Target p043: MVRHGEAPFLECSSRGDRRLSAFHARIRSRGNKSIEDIYQAAKVFADGSSGLSWREAKGKRAVNMAEVRELYARLWDEYIGENPALLDVVRAASGLSDMFGQSGSACQATELWRIRNKEQA

Starting minibinder: MTELERSLARVHALMARFIERGEAADVSDDEFDEIQRHFANDNPRLNDADRREIIAVVDEYRAEFKRIRNQ

Backbone model:
């Protein structure tokens, strides 16, 4: 579990607000694909394969994780840019959570927490 | 304690929480996939055999929760 801020937490996952789930957040400018699908397709594996679906990639760790984490962050920026009303929802929350999130893994709540804090000015 | 043991303990704790709250029948395939992505595929401290073991354990819960749903 990953948490940012204070309770009550807005749950950023498939179990919470689905608009804030990478599995359901679709980016219009990227062919209406979900953040998670784009993230998984960008992974490159030791045998040089890429463009794999989640099912095809189960149990495998990509060799380009630094690159795909940077992409994950950009995808969230793009999605919020296409959906500015969702930024208002995120800012109204006292905290954000991801019950599935783990340290060292790309995390929905962490990216949304970062984005809400960019407009500190 | 090994990273595999830690990850499995976290999986069991999460599943126990679903059961305790009466939510087992409501966990979707997408949510099981989300668990497997975080706990196995994207965990840098595992080898691939350990990732596959975590995948298998989560899939056992997936099957059990679906049996509860289909009663």
């Amino acid at each position: 579990m990953v948490r940012h801020g204070e309770a009550p937490f807005l749950e950023c996952s498939s179990r919470g607000d689905r608009r804030l789930s990478a599995f359901h957040a679709r980016i219009r400018s990227r062919g209406n694909k979900s953040i998670e699908d784009i993230y998984q397709a960008a992974k490159v594996f030791a045998d040089g394969s890429s463009g794999l679906s989640w099912r095809e990639a189960k149990g495998k760790r990509a060799v380009n994780m630094a690159e795909v984490r940077e992409l994950y962050a950009r995808l969230w920026d793009e999605y919020i840019g296409e959906n500015p009303a969702l930024l208002d929802v995120v800012r109204a929350a006292s905290g954000l959570s991801d019950m599935f999130g783990q340290s060292g893994s790309a995390c929905q709540a962490t990216e949304l927490w970062r984005i809400r804090n960019k407009e500190q000015a | 304690m090994t990273e595999l043991e830690r990850s499995l303990a976290r999986v069991h704790a999460l599943m126990a929480r679903f059961i305790e709250r009466g939510e087992a029948a409501d966990v979707s395939d997408d949510e099981f996939d989300e668990i497997q992505r975080h706990f196995a595929n994207d965990n840098p401290r595992l080898n691939d055999a350990d990732r596959r073991e975590i995948i298998a354990v989560v899939d056992e819960y997936r099957a059990e929760f679906k049996r509860i749903r289909n009663q």

All structures and binding effects described here were computed, not measured, and would need confirming by experiment.

The first candidate carried D30M in helix 2, where Asp30 only grazed the target's Ser14, Phe23 and His24. The edit greatly decreased predicted affinity, and the starting design remained the reference. Met30 could not be placed reliably, so the contacts offered no explanation.

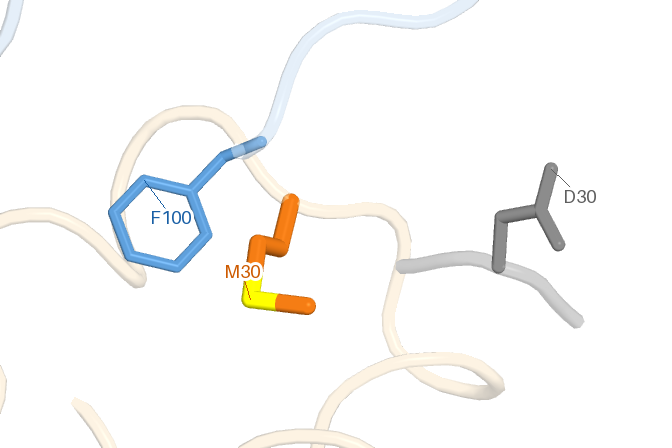
D30M near target Phe100, with the old binder overlaid on the new pose, the old side chain gray, the new one orange and the target's residues blue. In every panel, a dashed line is a polar contact in that particular model; the text goes by what most predictions agree on, which may be fewer bonds.

E31Y replaced a helix 2 glutamate that lay against the target's Ser14, Arg15 and Phe100 and formed a salt bridge with Arg15. With this edit, the modelled complex was far weaker. Tyr31 touched target Arg15, Met99 and Phe100, while the binder's Phe18 lost the latter two. The ring probably competed with Phe18, besides sacrificing the charge pair.

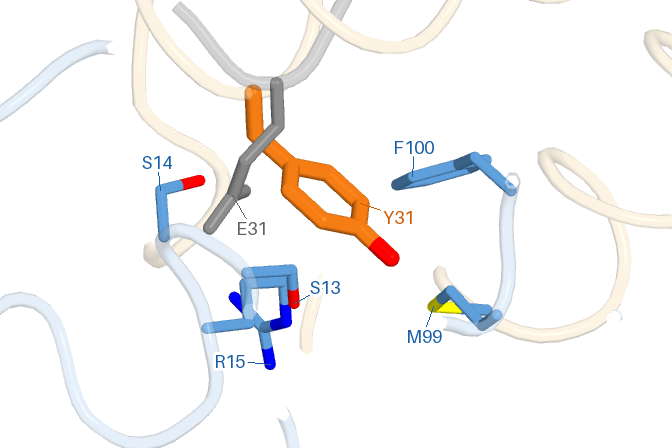
E31Y with target Ser14, Arg15, Met99 and Phe100.

M15F+P44E changed Met15 in helix 1, which had no lasting target contact, and the loop residue Pro44, which brushed the target's Arg61 and Gly104. The predicted consequence was a gain in binding, and this candidate became the reference. Phe15 stayed off the target, whereas Glu44 made a salt bridge with target Arg69, a backbone hydrogen bond to Arg61 and contact with Met65. The new charge pair was a plausible cause, but neither edit was tried alone.

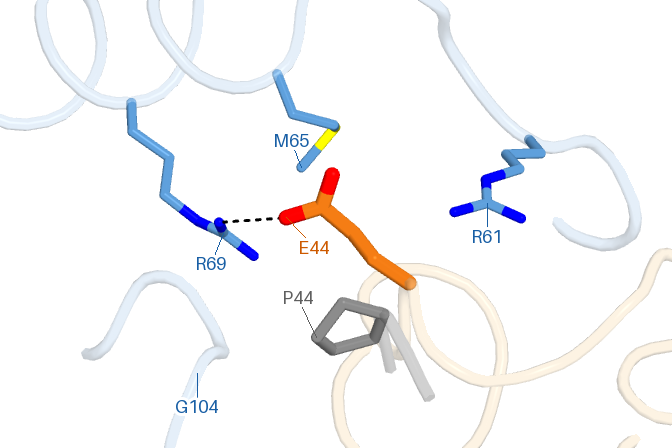
P44E with target Arg61, Met65, Arg69 and Gly104.

V27I enlarged a loop valine that scarcely reached the target's Arg15. The edit lowered computed affinity. Ile27 now rested on that arginine, but the binder's Phe18 no longer did, and its Asp30 lost a hydrogen bond to target His24. The extra bulk may have displaced more useful contacts.

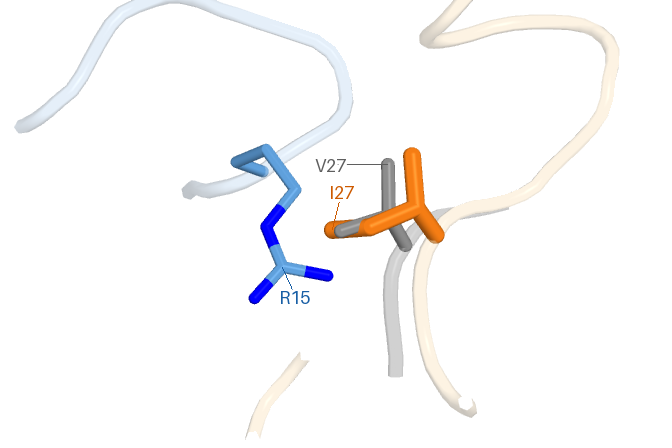
V27I with target Arg15.

D30E+H38Q altered two helix 2 residues: Asp30 hydrogen-bonded to the target's His24, while His38 lay along target Phe100, Gly101 and Gln102 and bonded to Ser105. With both edits, the complex was predicted to be weaker. Glu30 touched target Phe23 instead, and Gln38 made backbone-mediated hydrogen bonds with target Gln102 and Ala106. Losing either the aspartate's bond or the histidine's flat packing surface could have been responsible.

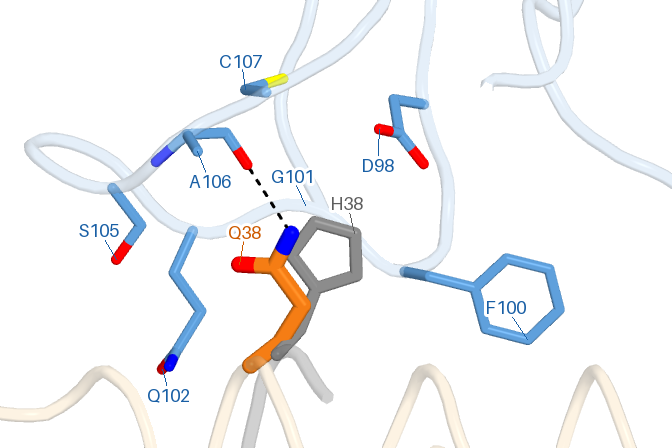
H38Q with target Phe100, Gly101, Gln102, Ser105 and Ala106.

D30N removed the charge from the same aspartate, the partner of target His24, while keeping its size. The computed result was a loss of binding. Asn30 leaned on target Phe23 instead, and the binder's Glu34 lost a bond to the backbone of target Ser14. Together with the methionine and glutamate candidates, this suggested that position 30 suited a side chain both short and acidic.

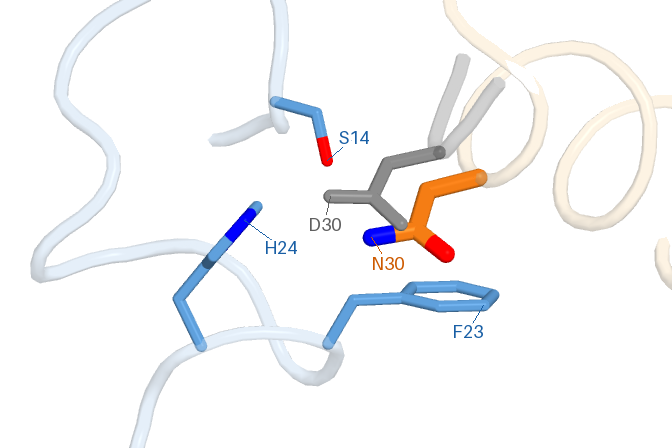
D30N with target Ser14, Phe23 and His24.

R37K+I55L spanned helices 2 and 3. Arg37 formed a salt bridge with the target's Glu36, lay against its Tyr39 and Trp54, and hydrogen-bonded to its Tyr72 and Ala106 backbone; Ile55 touched target Lys58. The pair decreased predicted affinity. On the target, Lys37 kept Glu36 and Ala106 and added Phe23 but lost the other three aromatics, while Leu55 still met Lys58. Lysine may have been a poor substitute for arginine's broad guanidinium group, although the edits were not separated.

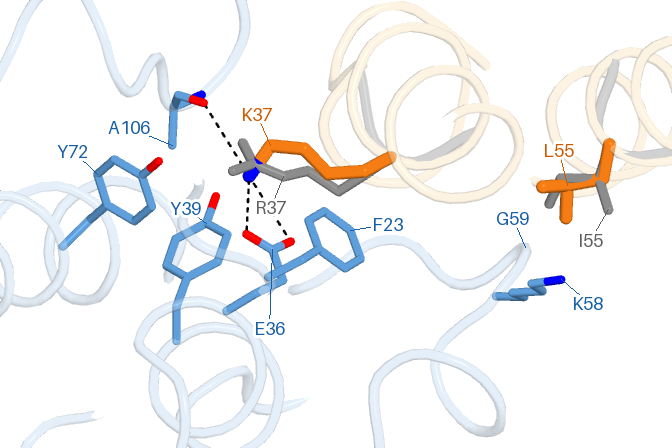
R37K+I55L with target Phe23, Glu36, Tyr39, Lys58, Tyr72 and Ala106.

E31D shortened the glutamate that paired with target Arg15 and touched Ser14 and Phe100. When it was introduced, the modelled complex was tighter, and the edit joined the reference. Asp31 kept the salt bridge and the Phe100 contact and hydrogen-bonded to Ser14, while the binder's Asp30 gained a salt bridge with target Arg18. The shorter acid probably fitted this target loop more closely without giving up the charge.

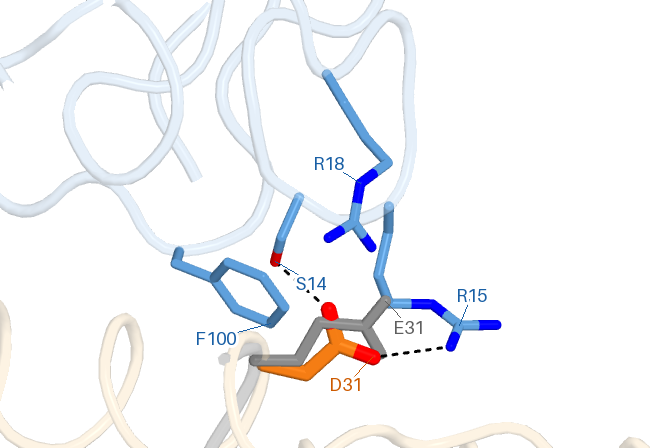
E31D with target Ser14, Arg15, Arg18 and Phe100.

R21A trimmed a helix 1 arginine that made no persistent contact with the target. The predicted effect was a gain in binding, and the edit was carried forward. Ala21 made no such contact either, and binder Asp30 and Asp33 each lost an interaction, so the contacts did not explain the gain.

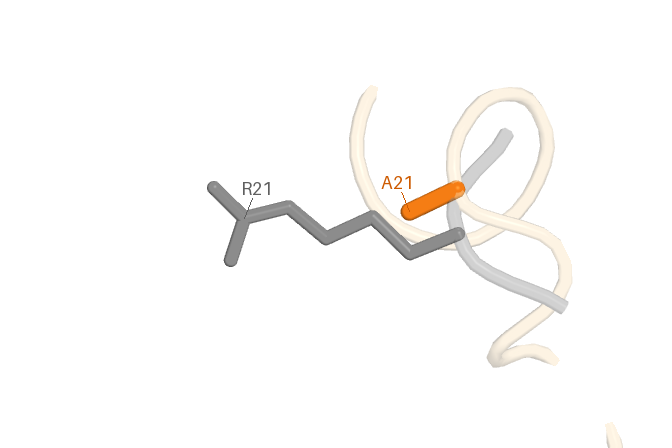
R21A, with no target residue near enough to be drawn.

D26E lengthened a loop aspartate whose backbone hydrogen-bonded to the target's Arg15. The edit left computed affinity about the same and was not kept. Glu26 made the same bond, which presumably depended little on side-chain length.

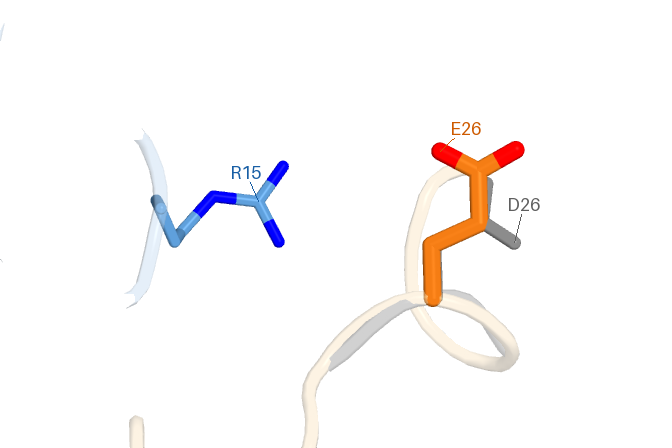
D26E with target Arg15.

E34D shortened a helix 2 glutamate that contacted the target's Ser13, Ser14, Phe23 and Phe100 and hydrogen-bonded to its Ser21, Gln108 and Ser14 backbone, close to the like charge of its Asp98. With this edit, the predicted complex was weaker. Asp34 held on to Ser14 and both rings but no longer reached Ser21 or Gln108. Those bonds apparently outweighed any relief from repulsion.

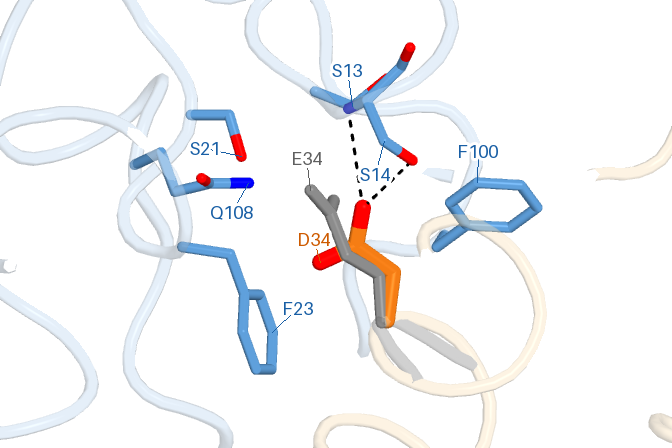
E34D with target Ser14, Ser21, Phe23, Phe100 and Gln108.

D31E+Q36E restored glutamate at position 31, where aspartate engaged target Ser14, Arg15 and Phe100, and replaced Gln36 of helix 2, which lay on target Trp54 and hydrogen-bonded to Lys58. The computed consequence was a large loss of binding. The binder's Glu31 lacked the Ser14 hydrogen bond, while its Glu36 kept Trp54 and formed a salt bridge with Lys58. Undoing E31D probably contributed; the share due to Q36E remained unknown.

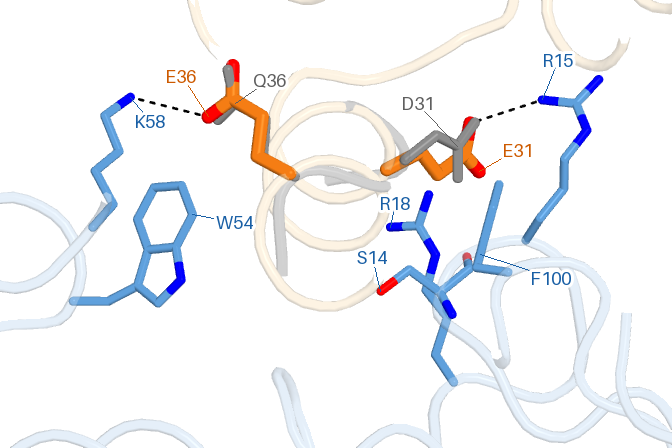
D31E+Q36E with target Ser14, Arg15, Trp54, Lys58 and Phe100.

F18R put a positive charge in helix 1, where Phe18 nestled against the target's Arg15, Met99 and Phe100. The edit sharply reduced predicted affinity. No reliable arrangement emerged for Arg18, but a cation would be expected to suit this greasy patch poorly, especially beside a target arginine.

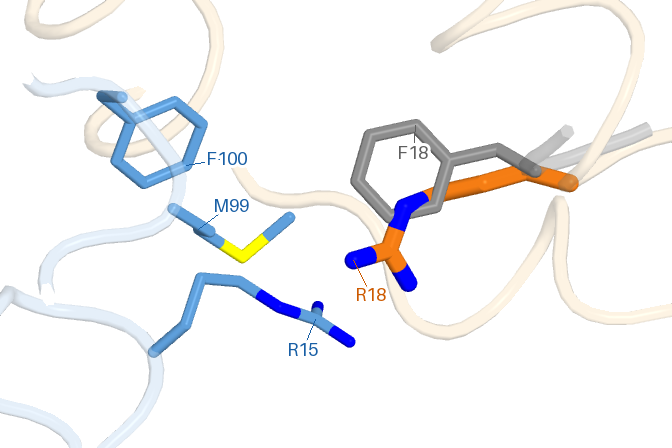
F18R with target Arg15, Met99 and Phe100.

I55V removed one carbon from the helix 3 isoleucine that rested on target Lys58. With valine there, the modelled complex was much weaker. Val55 still touched Lys58, but binder Arg37 lost target Phe23 and Trp54, and binder Asn41 lost its bond to target Gln40. Isoleucine's shape may have helped position helix 2, though the local contact did not explain so large an effect.

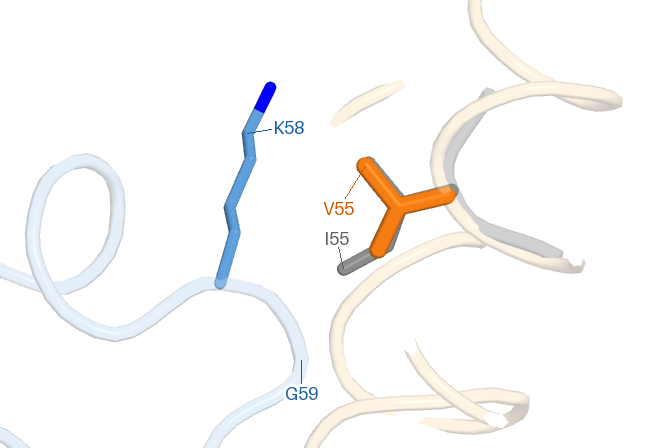
I55V with target Lys58 and Gly59.

R37K+F39Y changed two helix 2 residues. Arg37 then engaged the target's Phe23, Glu36, Tyr39, Trp54, Ser105 and Ala106, and the binder's Phe39 lay against target Phe100 and Gln102. The predicted result was a large loss of binding. Lys37 retained only Phe23, Glu36 and Ala106, and the new tyrosine only Gln102. Both gave up aromatic partners, a likely cost that could not be assigned to either alone.

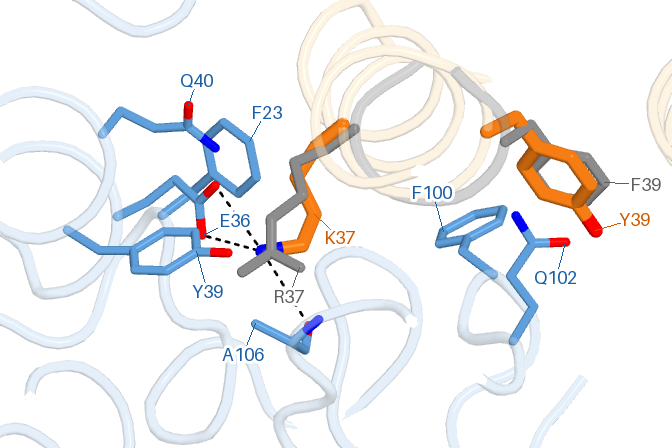
R37K+F39Y with target Phe23, Glu36, Tyr39, Phe100, Gln102 and Ala106.

F39N exchanged that same ring, next to target Phe100 and Gln102, for a small amide. The edit greatly lowered computed affinity. Asn39 hydrogen-bonded to Gln102 but lost Phe100, as tyrosine had, and the binder's Glu34 also lost contacts. A polar bond seemingly could not replace the packing between the two phenylalanines.

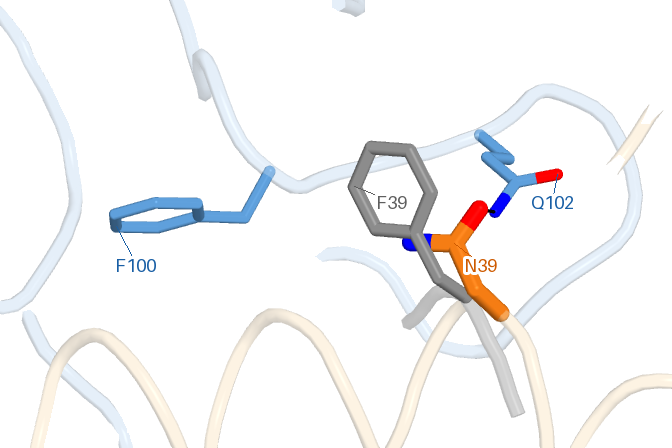
F39N with target Phe100 and Gln102.

F18I placed a branched aliphatic side chain where Phe18 met the target's Arg15, Met99 and Phe100. When it was introduced, the complex was predicted to be far weaker. Ile18 had no consistent target contact, and the binder's Phe39 also came away from Phe100. Hydrophobicity alone appeared insufficient without the ring's reach and flat face.

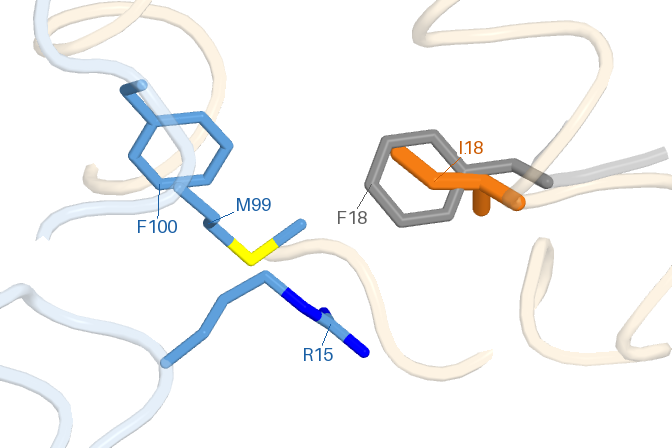
F18I with target Arg15, Met99 and Phe100.

The best design overall carried M15F+R21A+E31D+P44E and was predicted to bind far better than the start, with a confidently modelled interface.

Final sequence: MTELERSLARVHALFARFIEAGEAADVSDDDFDEIQRHFANDNERLNDADRREIIAVVDEYRAEFKRIRNQ

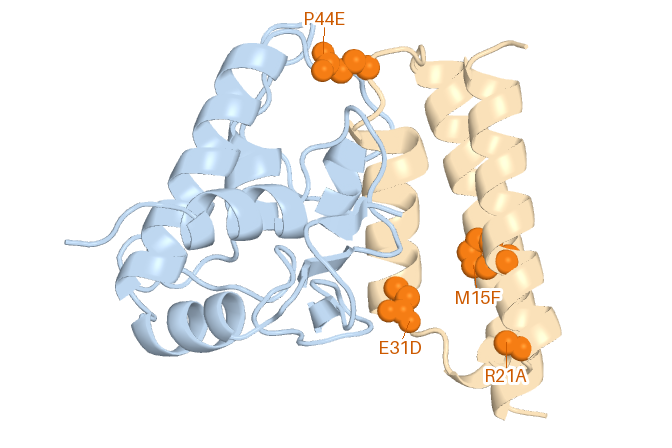
The final complex, with the target pale blue, the binder pale orange and the side chains changed by M15F+R21A+E31D+P44E as orange spheres.

The predictions favored a binder that surrounded the target's Phe100 with Leu14, Phe18, Ile35, His38 and Phe39, with phenylalanine preferred at both 18 and 39. They also favored acids of particular lengths: a short Asp30 by target His24, a short Asp31 by target Ser14 and Arg15, and a longer Glu34 reaching target Ser21 and Gln108. Isoleucine was preferred at binder position 55, against target Lys58. Binder Arg37 opposite target Glu36 and Trp54, His38 by target Ser105, and Glu44 opposite target Arg69 also appeared useful, though only paired edits supported them. Away from the interface, alanine was favored over arginine at binder position 21, while the backbone contact at 26 tolerated either acid. The predictions argued against adding bulk at binder positions 27 and 31, removing the charge at 30, shortening 34 or 55, and trading aromatic packing for polar contacts.